Biochemist: The target is a PRC-barrel domain-containing protein from Actinocatenispora.

Target sequence: MTNSTSTNSTDPSQWLGQNVLLSGGDKIGKLVDIYYDAETDTAVFLCVKPRRFSSTQLLVPAGKVHSAPNGLTADWSDEDMKQAPITKPGVSLSADAEQRAFHHYGMSYTPPSTDNGRRLIRH

Starting nanobody: QVQLQESGGGLVQAGGSLRLSCAASGNTYGLYLMGWYRQAPGKEREFVAAILWGGNTDYADSVKGRFTISRDNAKNTVYLQMNSLKPEDTAVYYCASGSEDYWGQGTQVTVSS

Predicted complex (target, then binder):
Amino acid sequence: MTNSTSTNSTDPSQWLGQNVLLSGGDKIGKLVDIYYDAETDTAVFLCVKPRRFSSTQLLVPAGKVHSAPNGLTADWSDEDMKQAPITKPGVSLSADAEQRAFHHYGMSYTPPSTDNGRRLIRH
Amino acid sequence: QVQLQESGGGLVQAGGSLRLSCAASGNTYGLYLMGWYRQAPGKEREFVAAILWGGNTDYADSVKGRFTISRDNAKNTVYLQMNSLKPEDTAVYYCASGSEDYWGQGTQVTVSS
Repeated sequence: MTNSTSTNSTDPSQWLGQNVLLSGGDKIGKLVDIYYDAETDTAVFLCVKPRRFSSTQLLVPAGKVHSAPNGLTADWSDEDMKQAPITKPGVSLSADAEQRAFHHYGMSYTPPSTDNGRRLIRH
Repeated sequence: QVQLQESGGGLVQAGGSLRLSCAASGNTYGLYLMGWYRQAPGKEREFVAAILWGGNTDYADSVKGRFTISRDNAKNTVYLQMNSLKPEDTAVYYCASGSEDYWGQGTQVTVSS
């Protein structure tokens, strides 16, 4: 009971529909979907839809997003945004698109053991 | 905040071409995702095309192969090249940014048959 913090992770599905902002308060858009690791079922990328352009979703690493009083805050640099990986509603990323997204954010990519060769899924 | 100014609209015969421009100013954050919407009389605004700062693009199905969105980041300007225009492309065209909640004046495009 005193050591309940060691394996707990926040499930960002509770954040769906919330506004996502930069630390300076500027709105990026809304959290509309999540890519999970297909093997561990942990959130890897959050899909953020800008206020406009309903077919465009920006990928933000789950670890860069935190709950705050005014919604969600993303620790997203200008360079992260300029070249942000994108996706569309309901789309599975190709293996190449997964690797590019991990590379863009400096995240380690391990080839998946899944039957379809993909590391990421949507639910 | 981002400020947007559309230009390049006009009257053109079916099959013709027009090029729209959107001059933008503001913080870099507000310019990273830009694009075009259009609104015909009696219809809701609809998505036309979008472009990310790095050059990735997306198009509405109705304009793929005929319209090309591009941008000049040094000038903070986004362009919409419209070829093979049809009467159903008649609308007011609005420039938009992914971070802003307002619409500009738009620019009227009228395609006669």

Structural biologist: All structures and outcomes here are computed predictions, not laboratory measurements.

Biochemist: Numbering sequentially along each chain, the first trial is L33→F in the binder's CDR1. L33 rests against target P50 and F53. How does the swap change binding?

Structural biologist: It leaves predicted binding about as is. The ring keeps target F53 and trades P50 for L58 and W76, apparently one hydrophobic fit for another. The starting design remains the template, the best so far, on which each trial builds.

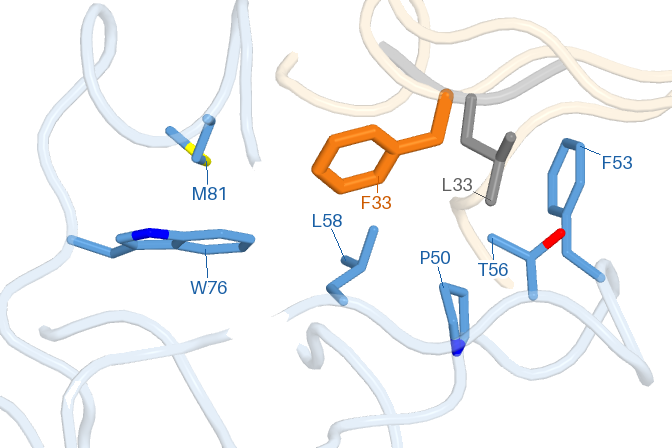
L33→F near target P50, F53, L58 and W76, with the old side chain gray, the new one orange and target residues blue. Dashes in these pictures mark polar contacts in a single prediction; the description keeps to bonds found in a majority of the models.

Biochemist: Next is Y32→F + W53→Y, in CDR1 and CDR2. Y32 touches target M81, and W53 touches target K82. Is this variant stronger or weaker than the template?

Structural biologist: Stronger, by prediction, and it becomes the template. F32 adds target L58, while Y53 keeps K82. Dropping a hydroxyl may suit the greasy L58 and M81 patch, but neither swap can be credited alone.

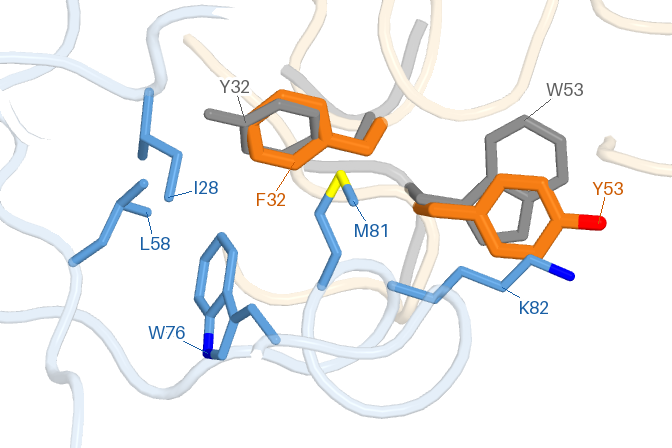
Y32→F + W53→Y near target L58, W76, M81 and K82.

Biochemist: Suppose F32→P + G54→Q were present. F32 contacts target L58 and M81, and CDR2's G54 makes a backbone-to-backbone hydrogen bond with target K82. Would the binder be poorer?

Structural biologist: Yes, a poorer one in the model, with a different pose. Q54 hydrogen-bonds to the target backbone at K82 and A84 and touches Q83 and I86, but P32 loses L58. Replacing flexible glycine or introducing rigid proline could each distort a loop.

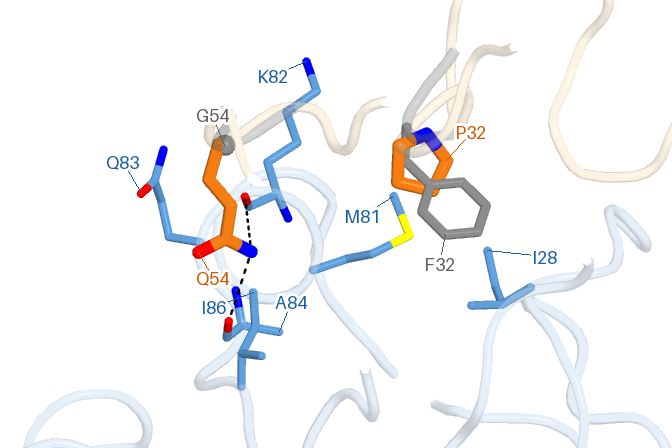
F32→P + G54→Q near target M81, K82, Q83, A84 and I86, with the old binder overlaid on the new pose.

Biochemist: M34 in CDR1 only grazes target F53. What does M34→W do to binding?

Structural biologist: It erodes predicted binding severely. W34 is just as marginal a contact, while binder Y29 loses its hold on target D26 and K27. Position 34 usually faces the nanobody core, so tryptophan's bulk may displace CDR1.

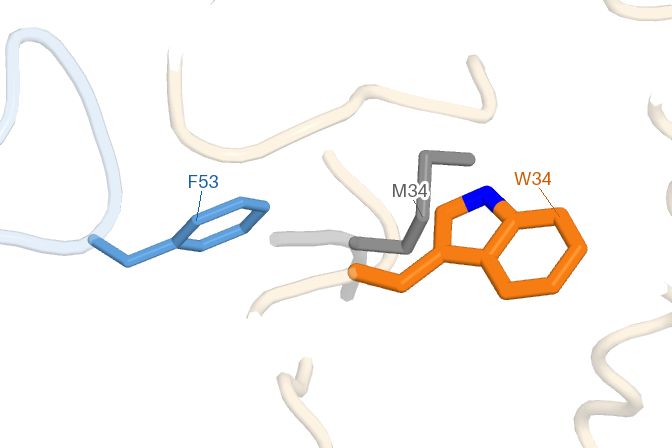
M34→W beside target F53.

Biochemist: D101 in CDR3 forms salt bridges with target R51 and R52. Is D101→S stronger or weaker?

Structural biologist: Weaker, the prediction says. Serine touches R51 and its backbone hydrogen-bonds to R52, but the salt bridges vanish. This basic loop probably favors a negative partner at 101.

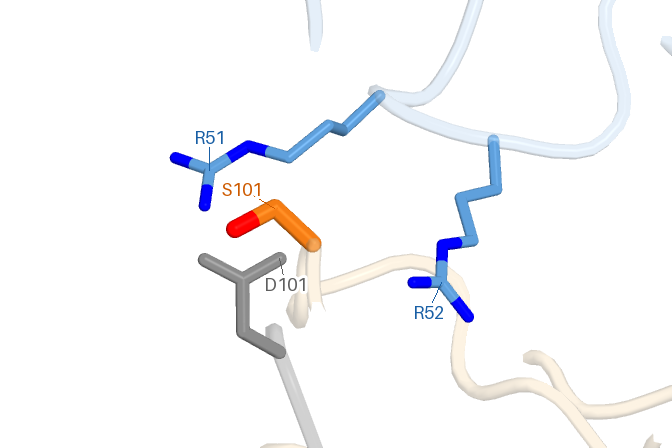
D101→S beside target R51 and R52.

Biochemist: Take L33→V + D58→T. L33 meets target P50 and F53, while CDR2's D58 hydrogen-bonds to target S55 and T56 and pairs with K88. Would the binder be poorer?

Structural biologist: Yes, far poorer in the model. V33 retains both partners, but T58 has no lasting target contact. That loss is a plausible cause, though the shorter side chain at 33 may contribute.

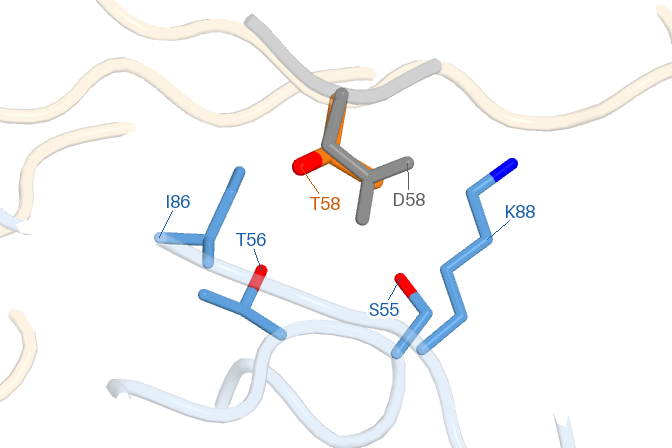
D58→T near target S55, T56, I86 and K88.

Biochemist: A96, at the base of CDR3, lies against target R52 and F53. How does A96→D affect binding?

Structural biologist: It erodes predicted binding, although aspartate keeps both contacts and adds a salt bridge to R52. Stripping water from a carboxylate beside the F53 ring may cost more than the bridge returns.

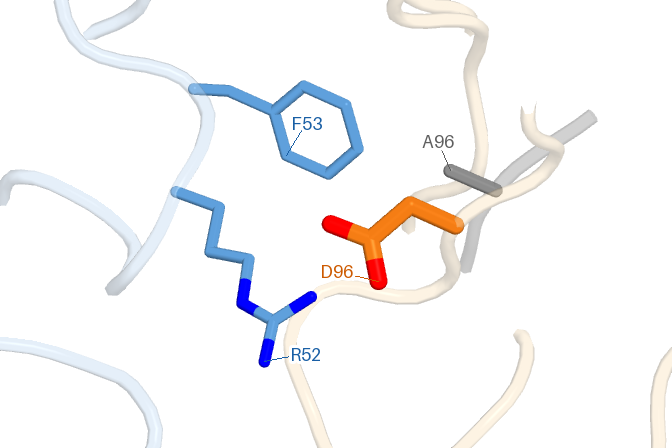
A96→D beside target R52 and F53.

Biochemist: Now M34→V + E100→D. M34 skims target F53, and the backbone of CDR3's E100 hydrogen-bonds to target R52. Stronger or weaker?

Structural biologist: Neither, it is predicted to be about on par. D100 keeps that bond and adds a salt bridge to R52, while binder F32 loses target L58, so the changes may cancel. V34 stays peripheral, and seems easier to accommodate than tryptophan.

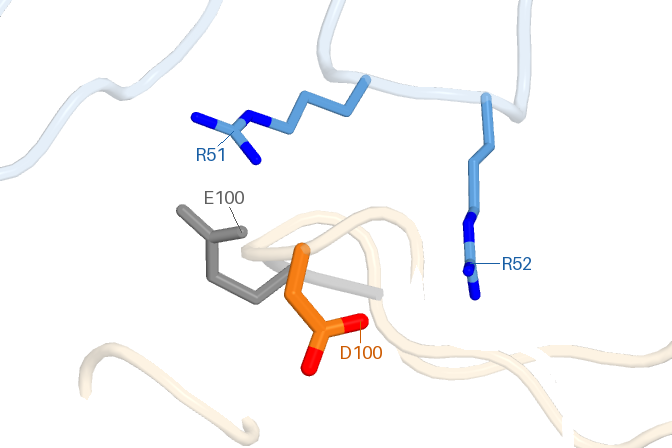
E100→D beside target R51 and R52.

Biochemist: The backbone of CDR2's Y59 hydrogen-bonds to target K88. Would Y59→R make a poorer binder?

Structural biologist: No, it is modelled as about as good. R59 makes no consistent target contact, which suggests that this bond contributes little.

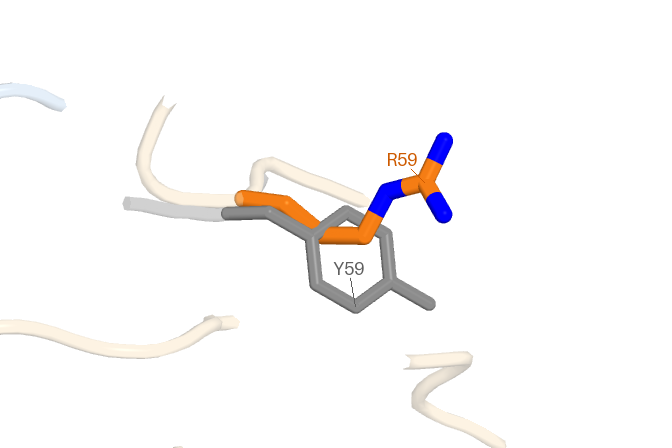
Y59→R, with no target residue close enough to be drawn.

Biochemist: What does F32→Y + D58→N do? F32 contacts target L58 and M81, and D58 engages target S55, T56 and K88.

Structural biologist: It leaves predicted binding much as it was. Y32 loses L58. N58 gives up the salt bridge but still touches K88 and hydrogen-bonds to T56 and the S55 backbone. Keeping contact here may matter more than keeping the charge.

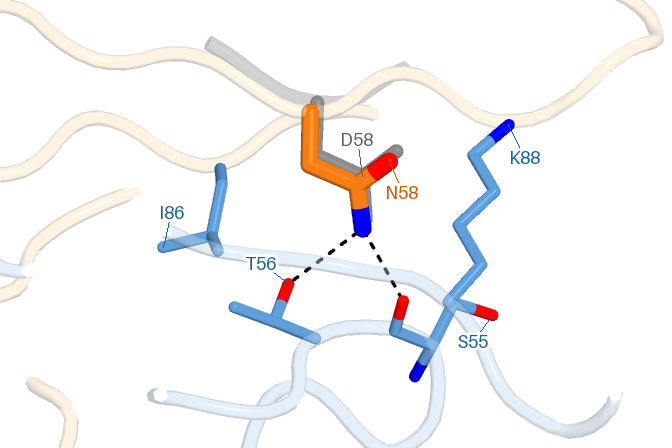
D58→N near target S55, T56, I86 and K88.

Biochemist: CDR1's Y29 lies along target D26 and K27, hydrogen-bonding to the K27 backbone, and Y53 touches target K82. Is Y29→T + Y53→L stronger or weaker?

Structural biologist: Neither, by prediction. T29 hydrogen-bonds to D26, L53 keeps K82, and binder L52 gains target L58 and K82. These contacts may offset the lost rings. The template is unchanged.

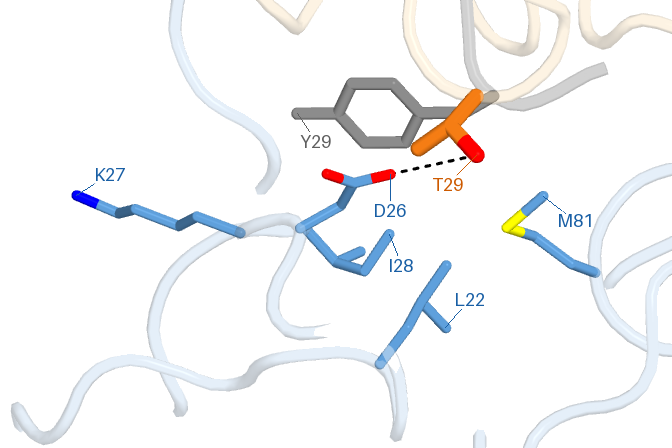
Y29→T near target L22, D26, K27, I28 and M81.

Biochemist: G98 in CDR3 only brushes the target stretch from P50 to F53. With G98→I, would the binder be poorer?

Structural biologist: No, a better one in the model, and this is the new template. Isoleucine reaches target I28, and its backbone hydrogen-bonds to R51. It probably fills hydrophobic space that glycine leaves empty, and may also stiffen the loop.

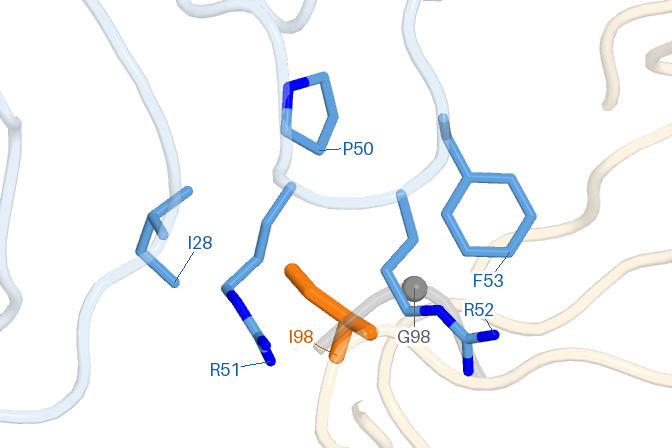
G98→I near target I28, P50, R51, R52 and F53.

Biochemist: Consider N56→G + I98→F. CDR2's N56 hydrogen-bonds to the target backbone at Q83 and A84 and touches I86, while I98 meets target I28 and R51. How does binding change?

Structural biologist: The pair erodes predicted binding. F98 contacts target I28, P50 and F53 but loses the R51 bond, and G56 no longer holds the target. The missing asparagine could be responsible, as could an oversized ring at 98.

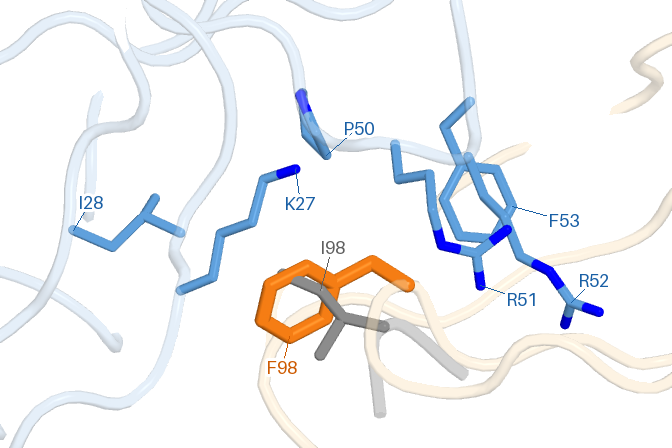
I98→F near target K27, I28, P50, R51, R52 and F53.

Biochemist: L33 still sits against target P50 and F53. Is L33→P stronger or weaker?

Structural biologist: Much weaker, as predicted binding goes. Proline hardly reaches either residue, the pose shifts, and binder Y29 and F32 lose contacts. With phenylalanine tolerated and the valine-containing pair faring badly, this position seems to need a sizable hydrophobe. Proline may also disturb the backbone.

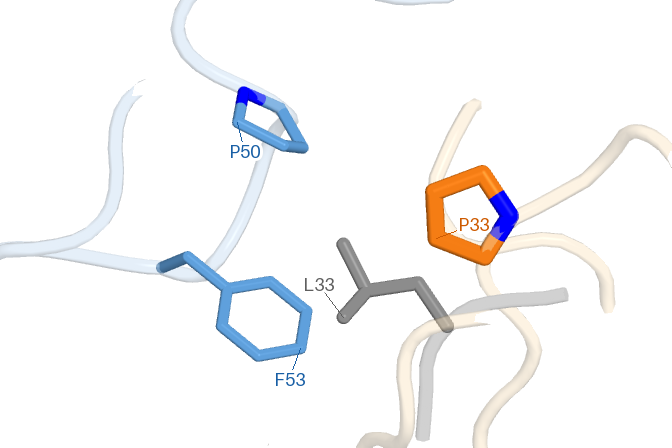
L33→P beside target P50 and F53.

Biochemist: Suppose T28→I + D58→F were present. CDR1's T28 has no stable target contact, while D58 hydrogen-bonds to target T56, touches I86 and pairs with K88. Would the binder be poorer?

Structural biologist: No, a better one by prediction, and it becomes the template. The pose shifts. Binder I28 settles against target D78, M81 and K82, and F58 against target F53, S55, T56 and I86. The added nonpolar surface probably outweighs the lost salt bridge, though the swaps' separate shares are unknown.

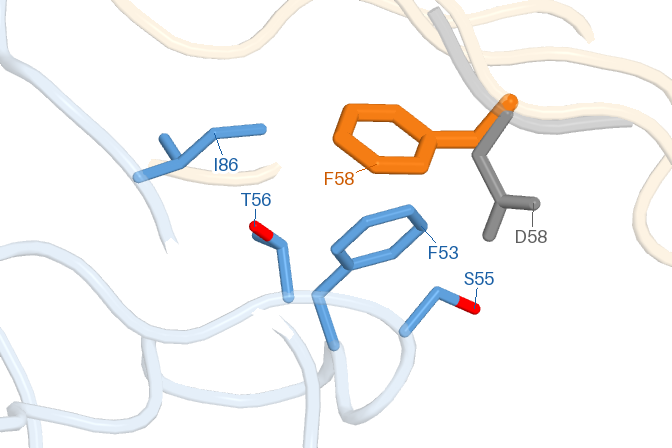
D58→F near target F53, S55, T56 and I86, with the old binder overlaid on the new pose.

Biochemist: Y53 leans on target K82. What does Y53→L do by itself on this template?

Structural biologist: It erodes predicted binding. Leucine still touches K82, and binder F58 loses only target S55, so the contacts explain little. A ring may cover the lysine's chain better here, although leucine is tolerated alongside Y29→T on the earlier template.

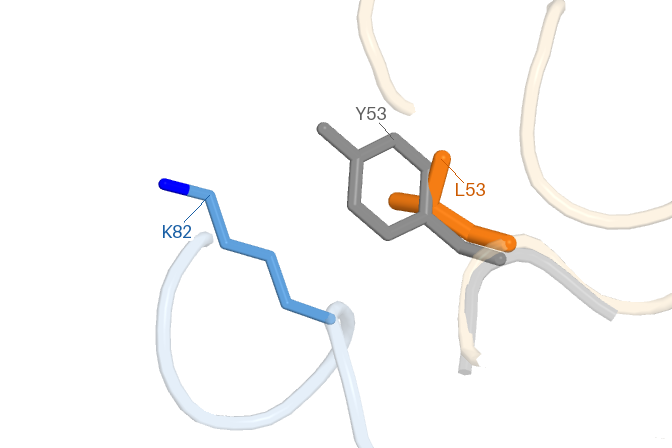
Y53→L beside target K82.

Biochemist: F58 contacts target F53, S55, T56 and I86, and D101 forms a salt bridge with target R52. Is F58→S + D101→A stronger or weaker?

Structural biologist: Weaker in the model, with a shifted pose. S58 only hydrogen-bonds to S55, and A101 lets go of the target. Both losses probably matter, and a new salt bridge from binder E100 to target R51 does not rescue the design.

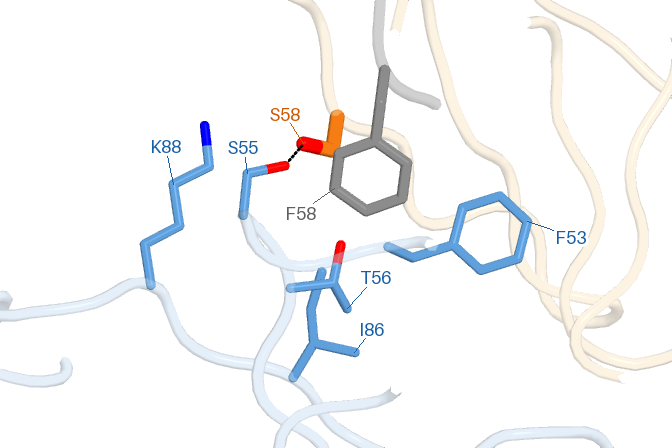
F58→S near target F53, S55, T56, I86 and K88.

Biochemist: Which design is best overall?

Structural biologist: The template carrying T28→I + Y32→F + W53→Y + D58→F + G98→I. It is predicted to bind far better than the start, with a confidently modelled interface.

Its sequence is: QVQLQESGGGLVQAGGSLRLSCAASGNIYGLFLMGWYRQAPGKEREFVAAILYGGNTFYADSVKGRFTISRDNAKNTVYLQMNSLKPEDTAVYYCASISEDYWGQGTQVTVSS

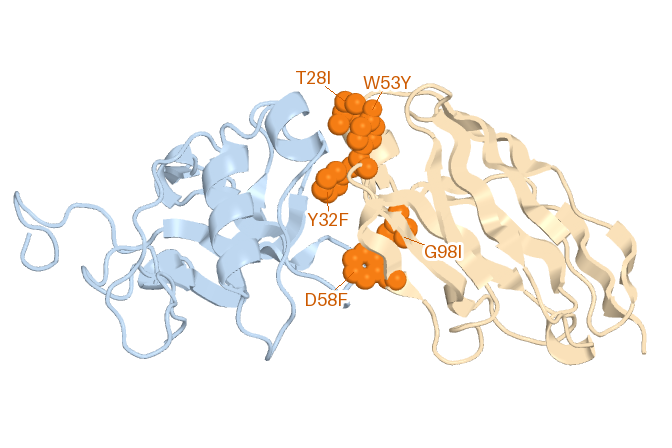
The final complex, with the target pale blue, the binder pale orange and side chains that differ from the start as orange spheres.

Biochemist: What does this target want from a binder?

Structural biologist: The predictions favor a hydrophobic surround for target F53, supplied by binder L33, F58 and I98 with F47 and A50. Position 33 suits leucine or phenylalanine, and isoleucine beats glycine at 98. At 58 the best design has a ring, while the serine and threonine variants fall behind, each with a second swap.

Around target M81 and K82, they favor nonpolar I28 and aromatic residues at 32 and 53 on the binder. Its G54 and N56 are worth keeping, though each is changed only in a pair, while Y29 and Y59 look more replaceable. Facing the target's R51 and R52 loop, they favor an acid at 101.

They disfavor proline at 33 and possibly 32, tryptophan's bulk at 34, and an acid at 96, where even a new salt bridge comes with weaker predicted binding.